# Mutating a minibinder against a glutaredoxin family protein

The target was a glutaredoxin family protein from Anaerolineae.

Target sequence: MTDSIILYASDYCSHSWAVKSFLAEYDVPVTIVNIDDDPQAREQLKAINRGYASVPTLVFPDGRQLTEPSIRQVRAELNLESPGLIDRALGFLGI

Starting binder: GYTVTVYFDPDENRYYFTAYDDKGRVYNWMAERAEGDSDEMDEAEVRRLLREFRRFLRENFGLN

A model of the two together, with the target as the first chain:
């Protein structure tokens, strides 16, 4: 058991990217476990997720788990404020 | 070729697009929803944004 939130994610998944971006934007400490090309990480995820390697999956230090959560669910679970007005996409791309 | 996935965040009115090719290269792109307050993706808007993303990929990375 770690003392931080664990995010199982894939670089090929826009949902994973959205959750990673949200957590980073709010400076939420997270240990990211990328399952791409990592059979051991994928088996870890299957073991906690009824045999499915679904991403993104968040595991909290208290053992709670959110599988494929919406950003709204993540925000509520972390008790964070809504972002308010919509930000322009250019500032978030960094490219 | 490449594959595209999309995720929509209704609270920020934002679409997240990820493209990946057969070499494992990954391209991320986000765009704001132009109109609407539904918690669901708008199919016509997604089609429009996908065309923009495919143009972006072609113009900046030579992807077709």
């Amino acid at each position: 058991m770690t003392d931080s939130i664990i995010l199982y994610a894939s670089d090929y998944c826009s949902h994973s990217w959205a959750v990673k971006s949200f957590l980073a934007e709010y400076d939420v400490p997270v240990t990211i476990v990328n399952i791409d090309d990592d059979p051991q990480a994928r088996e870890q995820l299957k073991a906690i997720n009824r045999g499915y390697a679904s991403v993104p999956t968040l595991v909290f230090p208290d053992g709670r788990q959110l599988t494929e959560p919406s950003i709204r669910q993540v925000r509520a679970e972390l008790n964070l404020e809504s972002p308010g007005l919509i930000d322009r996409a250019l500032g978030f791309l960094g490219i | 070729g490449y594959t595209v996935t999309v995720y929509f965040d209704p609270d920020e009115n934002r679409y997240y697009f990820t493209a990946y090719d057969d070499k494992g290269r990954v391209y991320n792109w986000m765009a704001e929803r132009a109109e609407g307050d539904s918690d669901e993706m708008d199919e016509a808007e997604v089609r429009r944004l996908l065309r923009e993303f495919r143009r972006f990929l072609r113009e900046n990375f030579g992807l077709n």

All structures and outcomes here came from computation, not from experiment.

## Step 1

V6I/E12W/R14Q/D39L replaced binder Glu12 and Asp39, which formed salt bridges with target Arg75 and Arg72, respectively. Binder Val6 hydrogen-bonded through its backbone to target Ser14, and binder Arg14 grazed target Glu25. The set was predicted to bind worse than the start. No reliable pose emerged, though losing both bridges may have contributed.

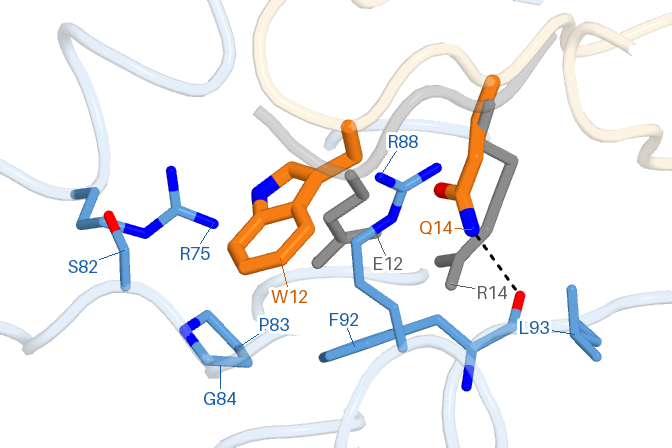
E12W/R14Q near target Arg75 and Pro83, with old side chains gray, new ones orange and target residues blue. Here and below, any dashes link polar atoms that lie close in one sampled model; the discussion ignores those that don't recur across predictions.

## Step 2

D9I/Y16S changed binder Asp9, which lay against target Ile71, and binder Tyr16, which covered target Trp17 and Ala18. For predicted binding, the pair was very harmful. The complex became uncertain, perhaps because serine could not replace an aromatic ring's packing.

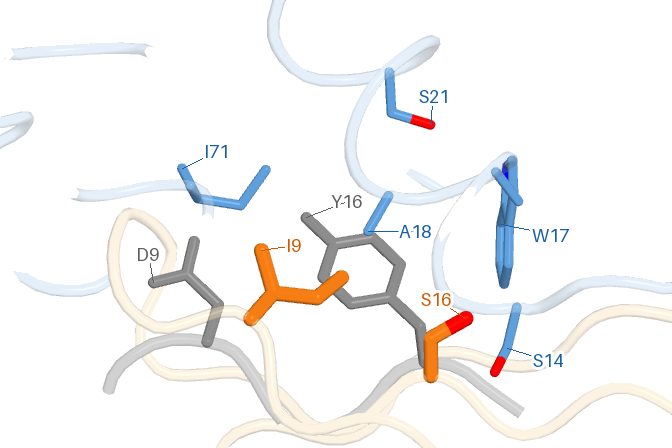
D9I/Y16S overlaid on the earlier pose, near target Trp17, Ala18 and Ile71.

## Step 3

D9N/R14T/M30F/E32F altered binder Asp9 and Met30, resting on target Ile71 and Trp17, plus two peripheral residues. The combination sharply impaired modelled binding. Without a dependable pose, no single mutation could be blamed.

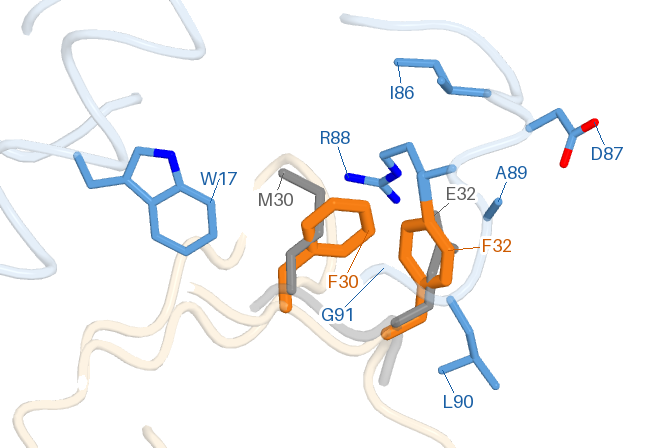
M30F/E32F near target Trp17 and Ala89.

## Step 4

V6S/D9F/F17V/E32F changed the first-strand contacts with target Ser14 and Ile71, plus binder Phe17 and Glu32, which hardly reached the target. It was likely very detrimental relative to the start. New contacts were unclear, but a third loss involving binder Asp9 suggested that this residue mattered.

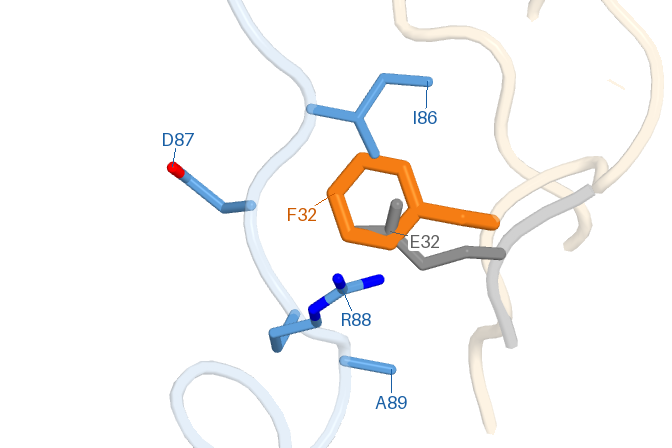
E32F overlaid on the earlier pose, near target Arg88 and Ala89.

## Step 5

T5F/E12A/T18H/V26S replaced binder Thr5, Thr18 and Val26, together facing target Asp11, Tyr12 and Ser14, and the glutamate bridging to target Arg75. Predicted binding suffered greatly. The binder had no convincing placement; larger side chains may have crowded target Ser14.

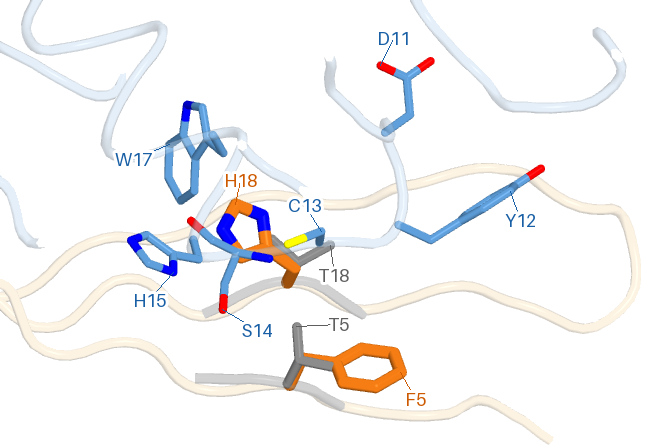
T5F/T18H overlaid on the earlier pose, near target Tyr12 and Ser14.

## Step 6

P10E/T18M/N28M/M30I changed binder Pro10, skimming target Arg72; binder Thr18, on target Tyr12 and Ser14; and binder Asn28 and Met30, on target Trp17. It severely weakened computed binding. The pose was unreliable, possibly reflecting disturbed sheet packing or the loss of a loop-stiffening proline.

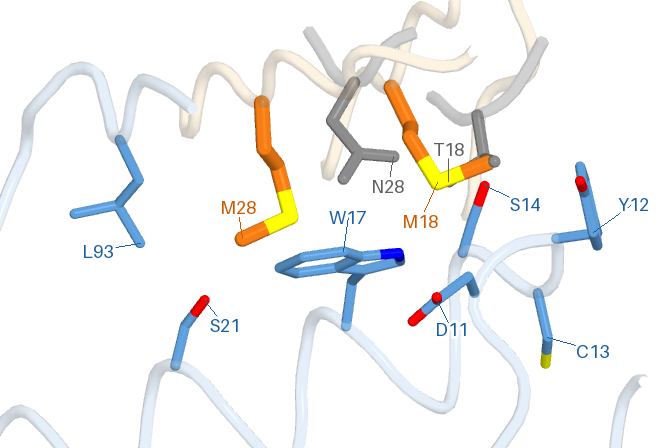
T18M/N28M near target Tyr12, Ser14 and Trp17.

## Step 7

D11E/R14H lengthened binder Asp11, salt-bridged to target Arg72 and Arg75, and replaced the arginine near target Glu25. The pair was predicted to be far worse than the start. No trustworthy contacts explained why, and glutamate had preserved the negative charge.

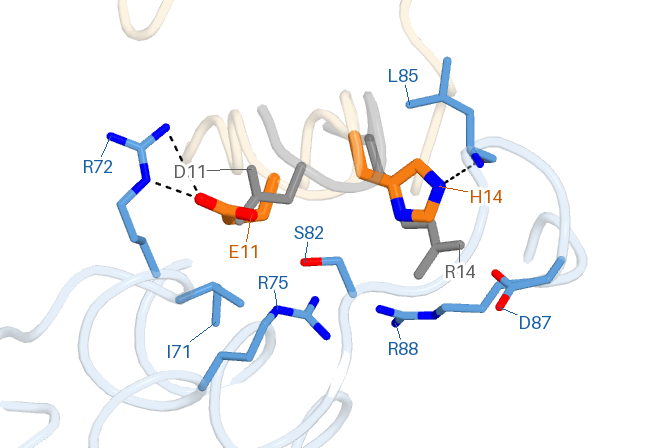
D11E/R14H near target Arg72, Arg75 and Asp87.

## Step 8

V6S/D11Y/E12F/Y20M replaced both acids in the binder loop facing target Arg75, along with residues touching target Ser14 and Tyr12. For modelled binding, this was very damaging. The geometry was unresolved, and the four effects could not be separated.

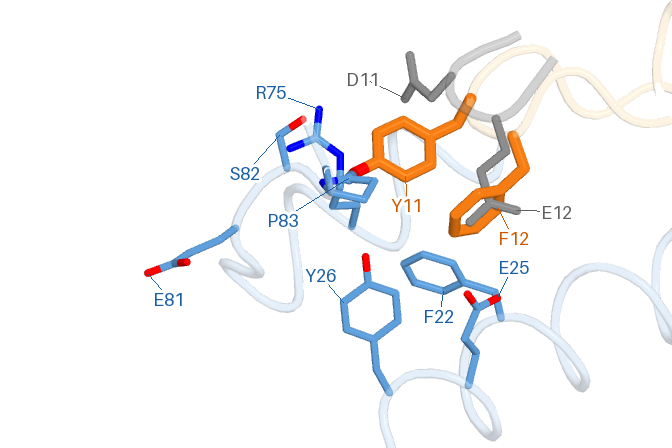
D11Y/E12F near target Phe22, Glu25 and Arg75.

## Step 9

G24I/M30F altered the binder's third strand, where Gly24 brushed target Tyr12 and binder Met30 leaned on target Trp17. It reduced predicted binding. Both new residues kept those partners, but binder Val26 lost contact with target Asp11, suggesting that added bulk shifted the strand.

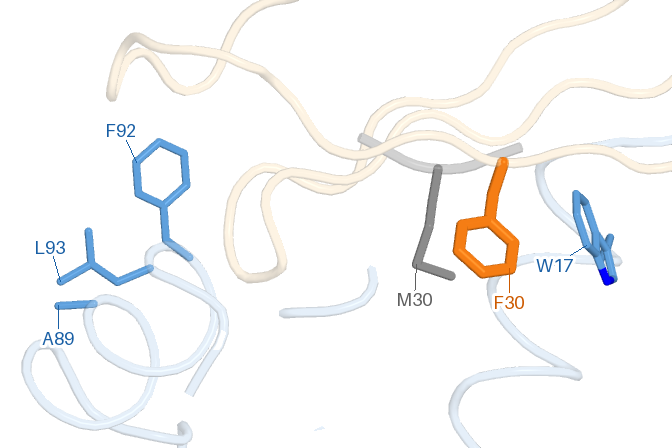
M30F beside target Trp17.

## Step 10

E12D/F17I shortened binder Glu12, beside target Glu25, Arg75 and Pro83, and replaced the binder's marginal Phe17. Compared with the start, it was likely detrimental. Binder Asp12 kept the salt bridge but no longer reached target Pro83, so it may have given up packing while still being repelled by target Glu25.

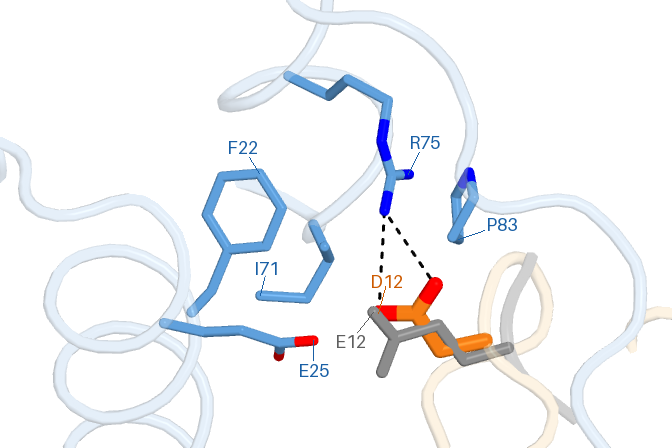
E12D near target Glu25, Arg75 and Pro83.

## Step 11

Y7I/D11E/M30Q/D39I replaced binder Tyr7, nestled among target Ser14, His15, Ala18 and Ile71, and residues contacting target Trp17, Arg72 and Arg75. The predicted harm was large. No credible pose remained, plausibly in part because isoleucine could not fill the tyrosine's space.

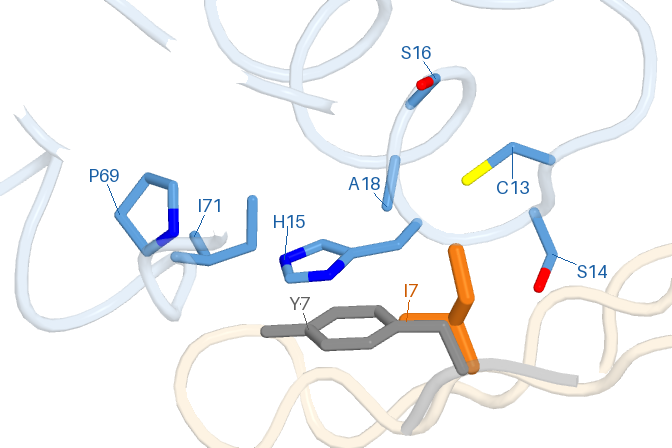
Y7I overlaid on the earlier pose, near target Ser14, His15 and Ala18.

## Step 12

T5N/D11E/N13H/R14K changed binder Thr5, hydrogen-bonded to target Ser14, the aspartate bridging target Arg72 and Arg75, and two residues with little or no contact. It scarcely moved computed binding, and the start remained the best design so far.

Binder Asn5 added a hydrogen bond to target Tyr12's backbone and binder Glu11 kept both bridges, while binder Asp39 lost its own. Gains and losses may have cancelled. D11E was tolerated here, casting suspicion on R14H in step 7.

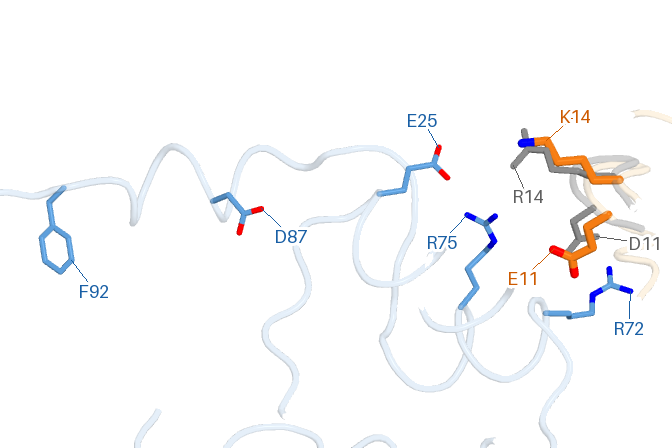
D11E/R14K near target Glu25, Arg72 and Arg75.

## Step 13

T5D/E12M replaced the threonine bonded to target Ser14 and the glutamate that paired with target Arg75 beside target Glu25. The pair was predicted to be beneficial and was carried forward in the best design so far.

Binder Asp5 kept the hydrogen bonds and added packing against target Ser14, while binder Met12 settled on target Phe22 and Ile71. The hydrogen bond to Ile71's backbone passed from binder Tyr7, which also lost its packing there, to binder Asp9. Binder Val6 lost its backbone bond. Exchanging charge repulsion for hydrophobic contact probably outweighed the lost salt bridge, although neither mutation was tested alone.

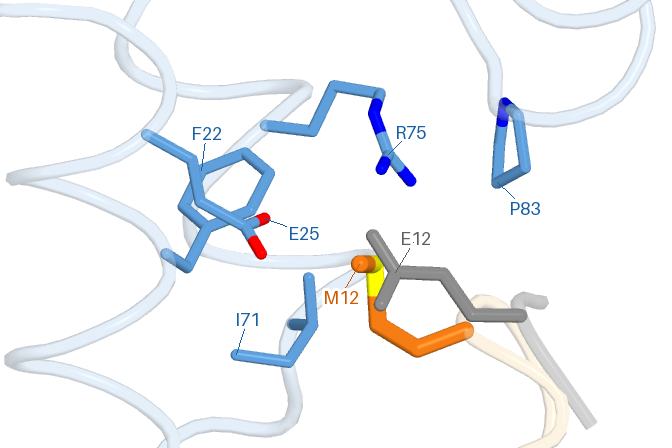
E12M near target Phe22, Glu25 and Ile71.

## Step 14

Y7R/D9E/G24A/N28V changed binder Tyr7, on target Ser14, His15 and Ala18; binder Asp9, bonded to target Ile71; and residues near target Tyr12 and Trp17. Modelled binding fell far below the best design so far. Contacts were uncertain, but charged arginine may have suited the tyrosine's site poorly.

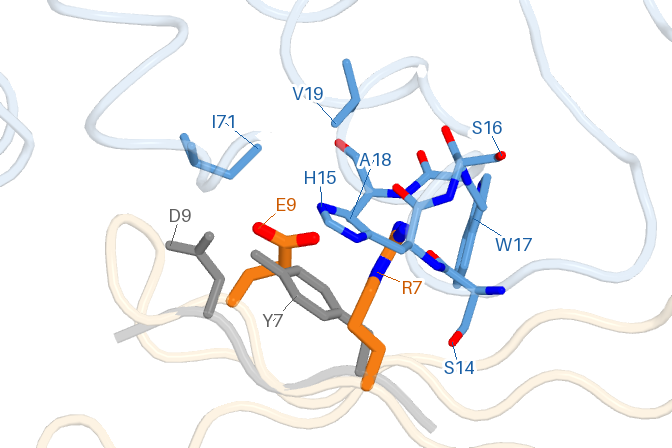
Y7R/D9E overlaid on the earlier pose, near target His15, Ala18 and Ile71.

## Step 15

D9M/F17M replaced the aspartate bonded to target Ile71 and the phenylalanine grazing target Ser14 and Trp17. It greatly impaired predicted binding. Binder Met9 touched target Ala18 and Ile71 without the hydrogen bond, and binder Met12 lost its contact with target Ile71. A short polar side chain apparently fitted better than a long greasy one, though F17M may have contributed.

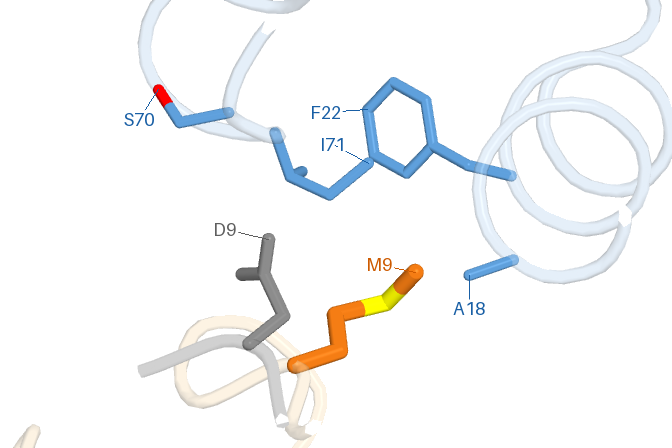
D9M near target Ala18 and Ile71.

## Step 16

V6I/Y20F changed binder Val6, now only brushing target Ser14, and binder Tyr20, against target Tyr12. It was likely neutral relative to the best design so far and was not kept. Both contacts persisted, suggesting that binder position 20 did not need its hydroxyl.

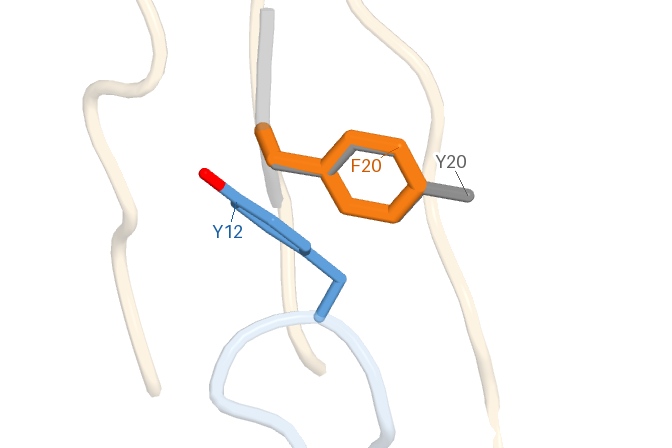
Y20F beside target Tyr12.

## Step 17

R14Q/Y16W/F17I/T18D altered the binder's second strand, where Arg14 now formed a salt bridge with target Glu25, and binder Tyr16 and Thr18 together covered target Tyr12, Ser14, Trp17 and Ala18. For computed binding, it was very harmful. With no secure pose, the lost bridge, larger ring and potentially buried charge all remained possible causes.

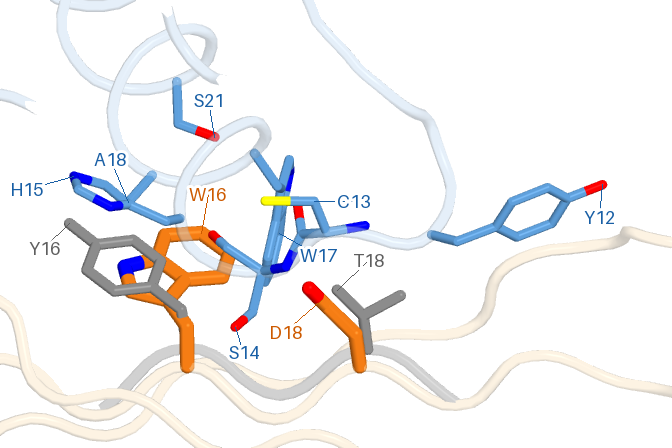
Y16W/T18D overlaid on the earlier pose, near target Tyr12, Ser14 and Trp17.

## Step 18

D11Y/D37E/N60R/F61Y replaced binder Asp11, which touched target Arg72 and bridged to target Arg75, and three residues without lasting target contact. It improved predicted binding, and all four mutations were kept.

Binder Tyr11 lay against target Ile71, Arg72, Arg75 and Ile95, hydrogen-bonding to Arg75 and the Ile95 backbone. A tyrosine can pack along arginine side chains while retaining a polar tip. The other three residues still made no steady contact, so D11Y was the likeliest contributor, though never isolated. It had also appeared with different partners in step 8's loss, so context evidently mattered.

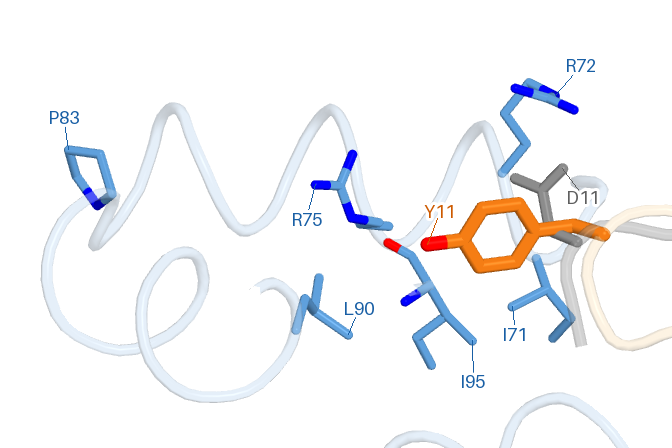
D11Y near target Ile71, Arg72, Arg75 and Ile95.

## What the predictions favored

The overall best design carried T5D/D11Y/E12M/D37E/N60R/F61Y, from steps 13 and 18. It had a confidently modelled interface and was predicted to bind far better than the start.

Final binder: GYTVDVYFDPYMNRYYFTAYDDKGRVYNWMAERAEGESDEMDEAEVRRLLREFRRFLRERYGLN

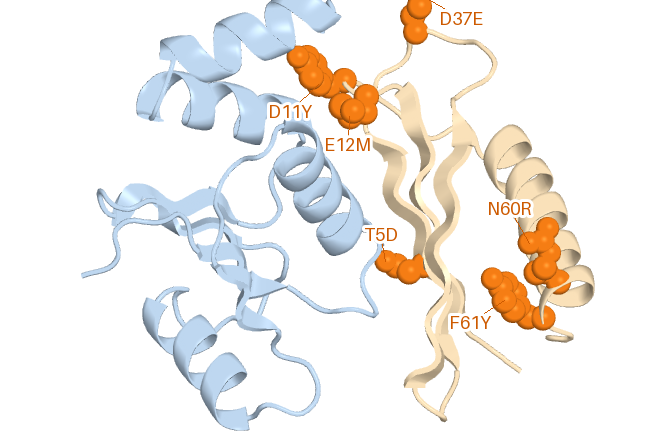
The final complex, with the target pale blue, the binder pale orange and side chains that differ from the start as orange spheres.

The predictions favored short polar side chains at binder positions 5 and 9, hydrogen-bonding to target Ser14 and the Ile71 backbone. Aromatic binder Tyr7 and Tyr16 covered the target helix from Ser14 to Ala18. Binder Thr18, Val26 and either tyrosine or phenylalanine at position 20 met target Tyr12, while binder Asn28 and Met30 met target Trp17.

In the binder loop, the favored design had tyrosine at 11 against the target's arginines and flexible, hydrophobic methionine at 12 against target Phe22 and Ile71. The predictions argued against an acid at 12 beside target Glu25, and against replacing binder Tyr7, Asp9, Tyr16, Thr18, Asn28 or Met30, although that evidence always came from combined mutations.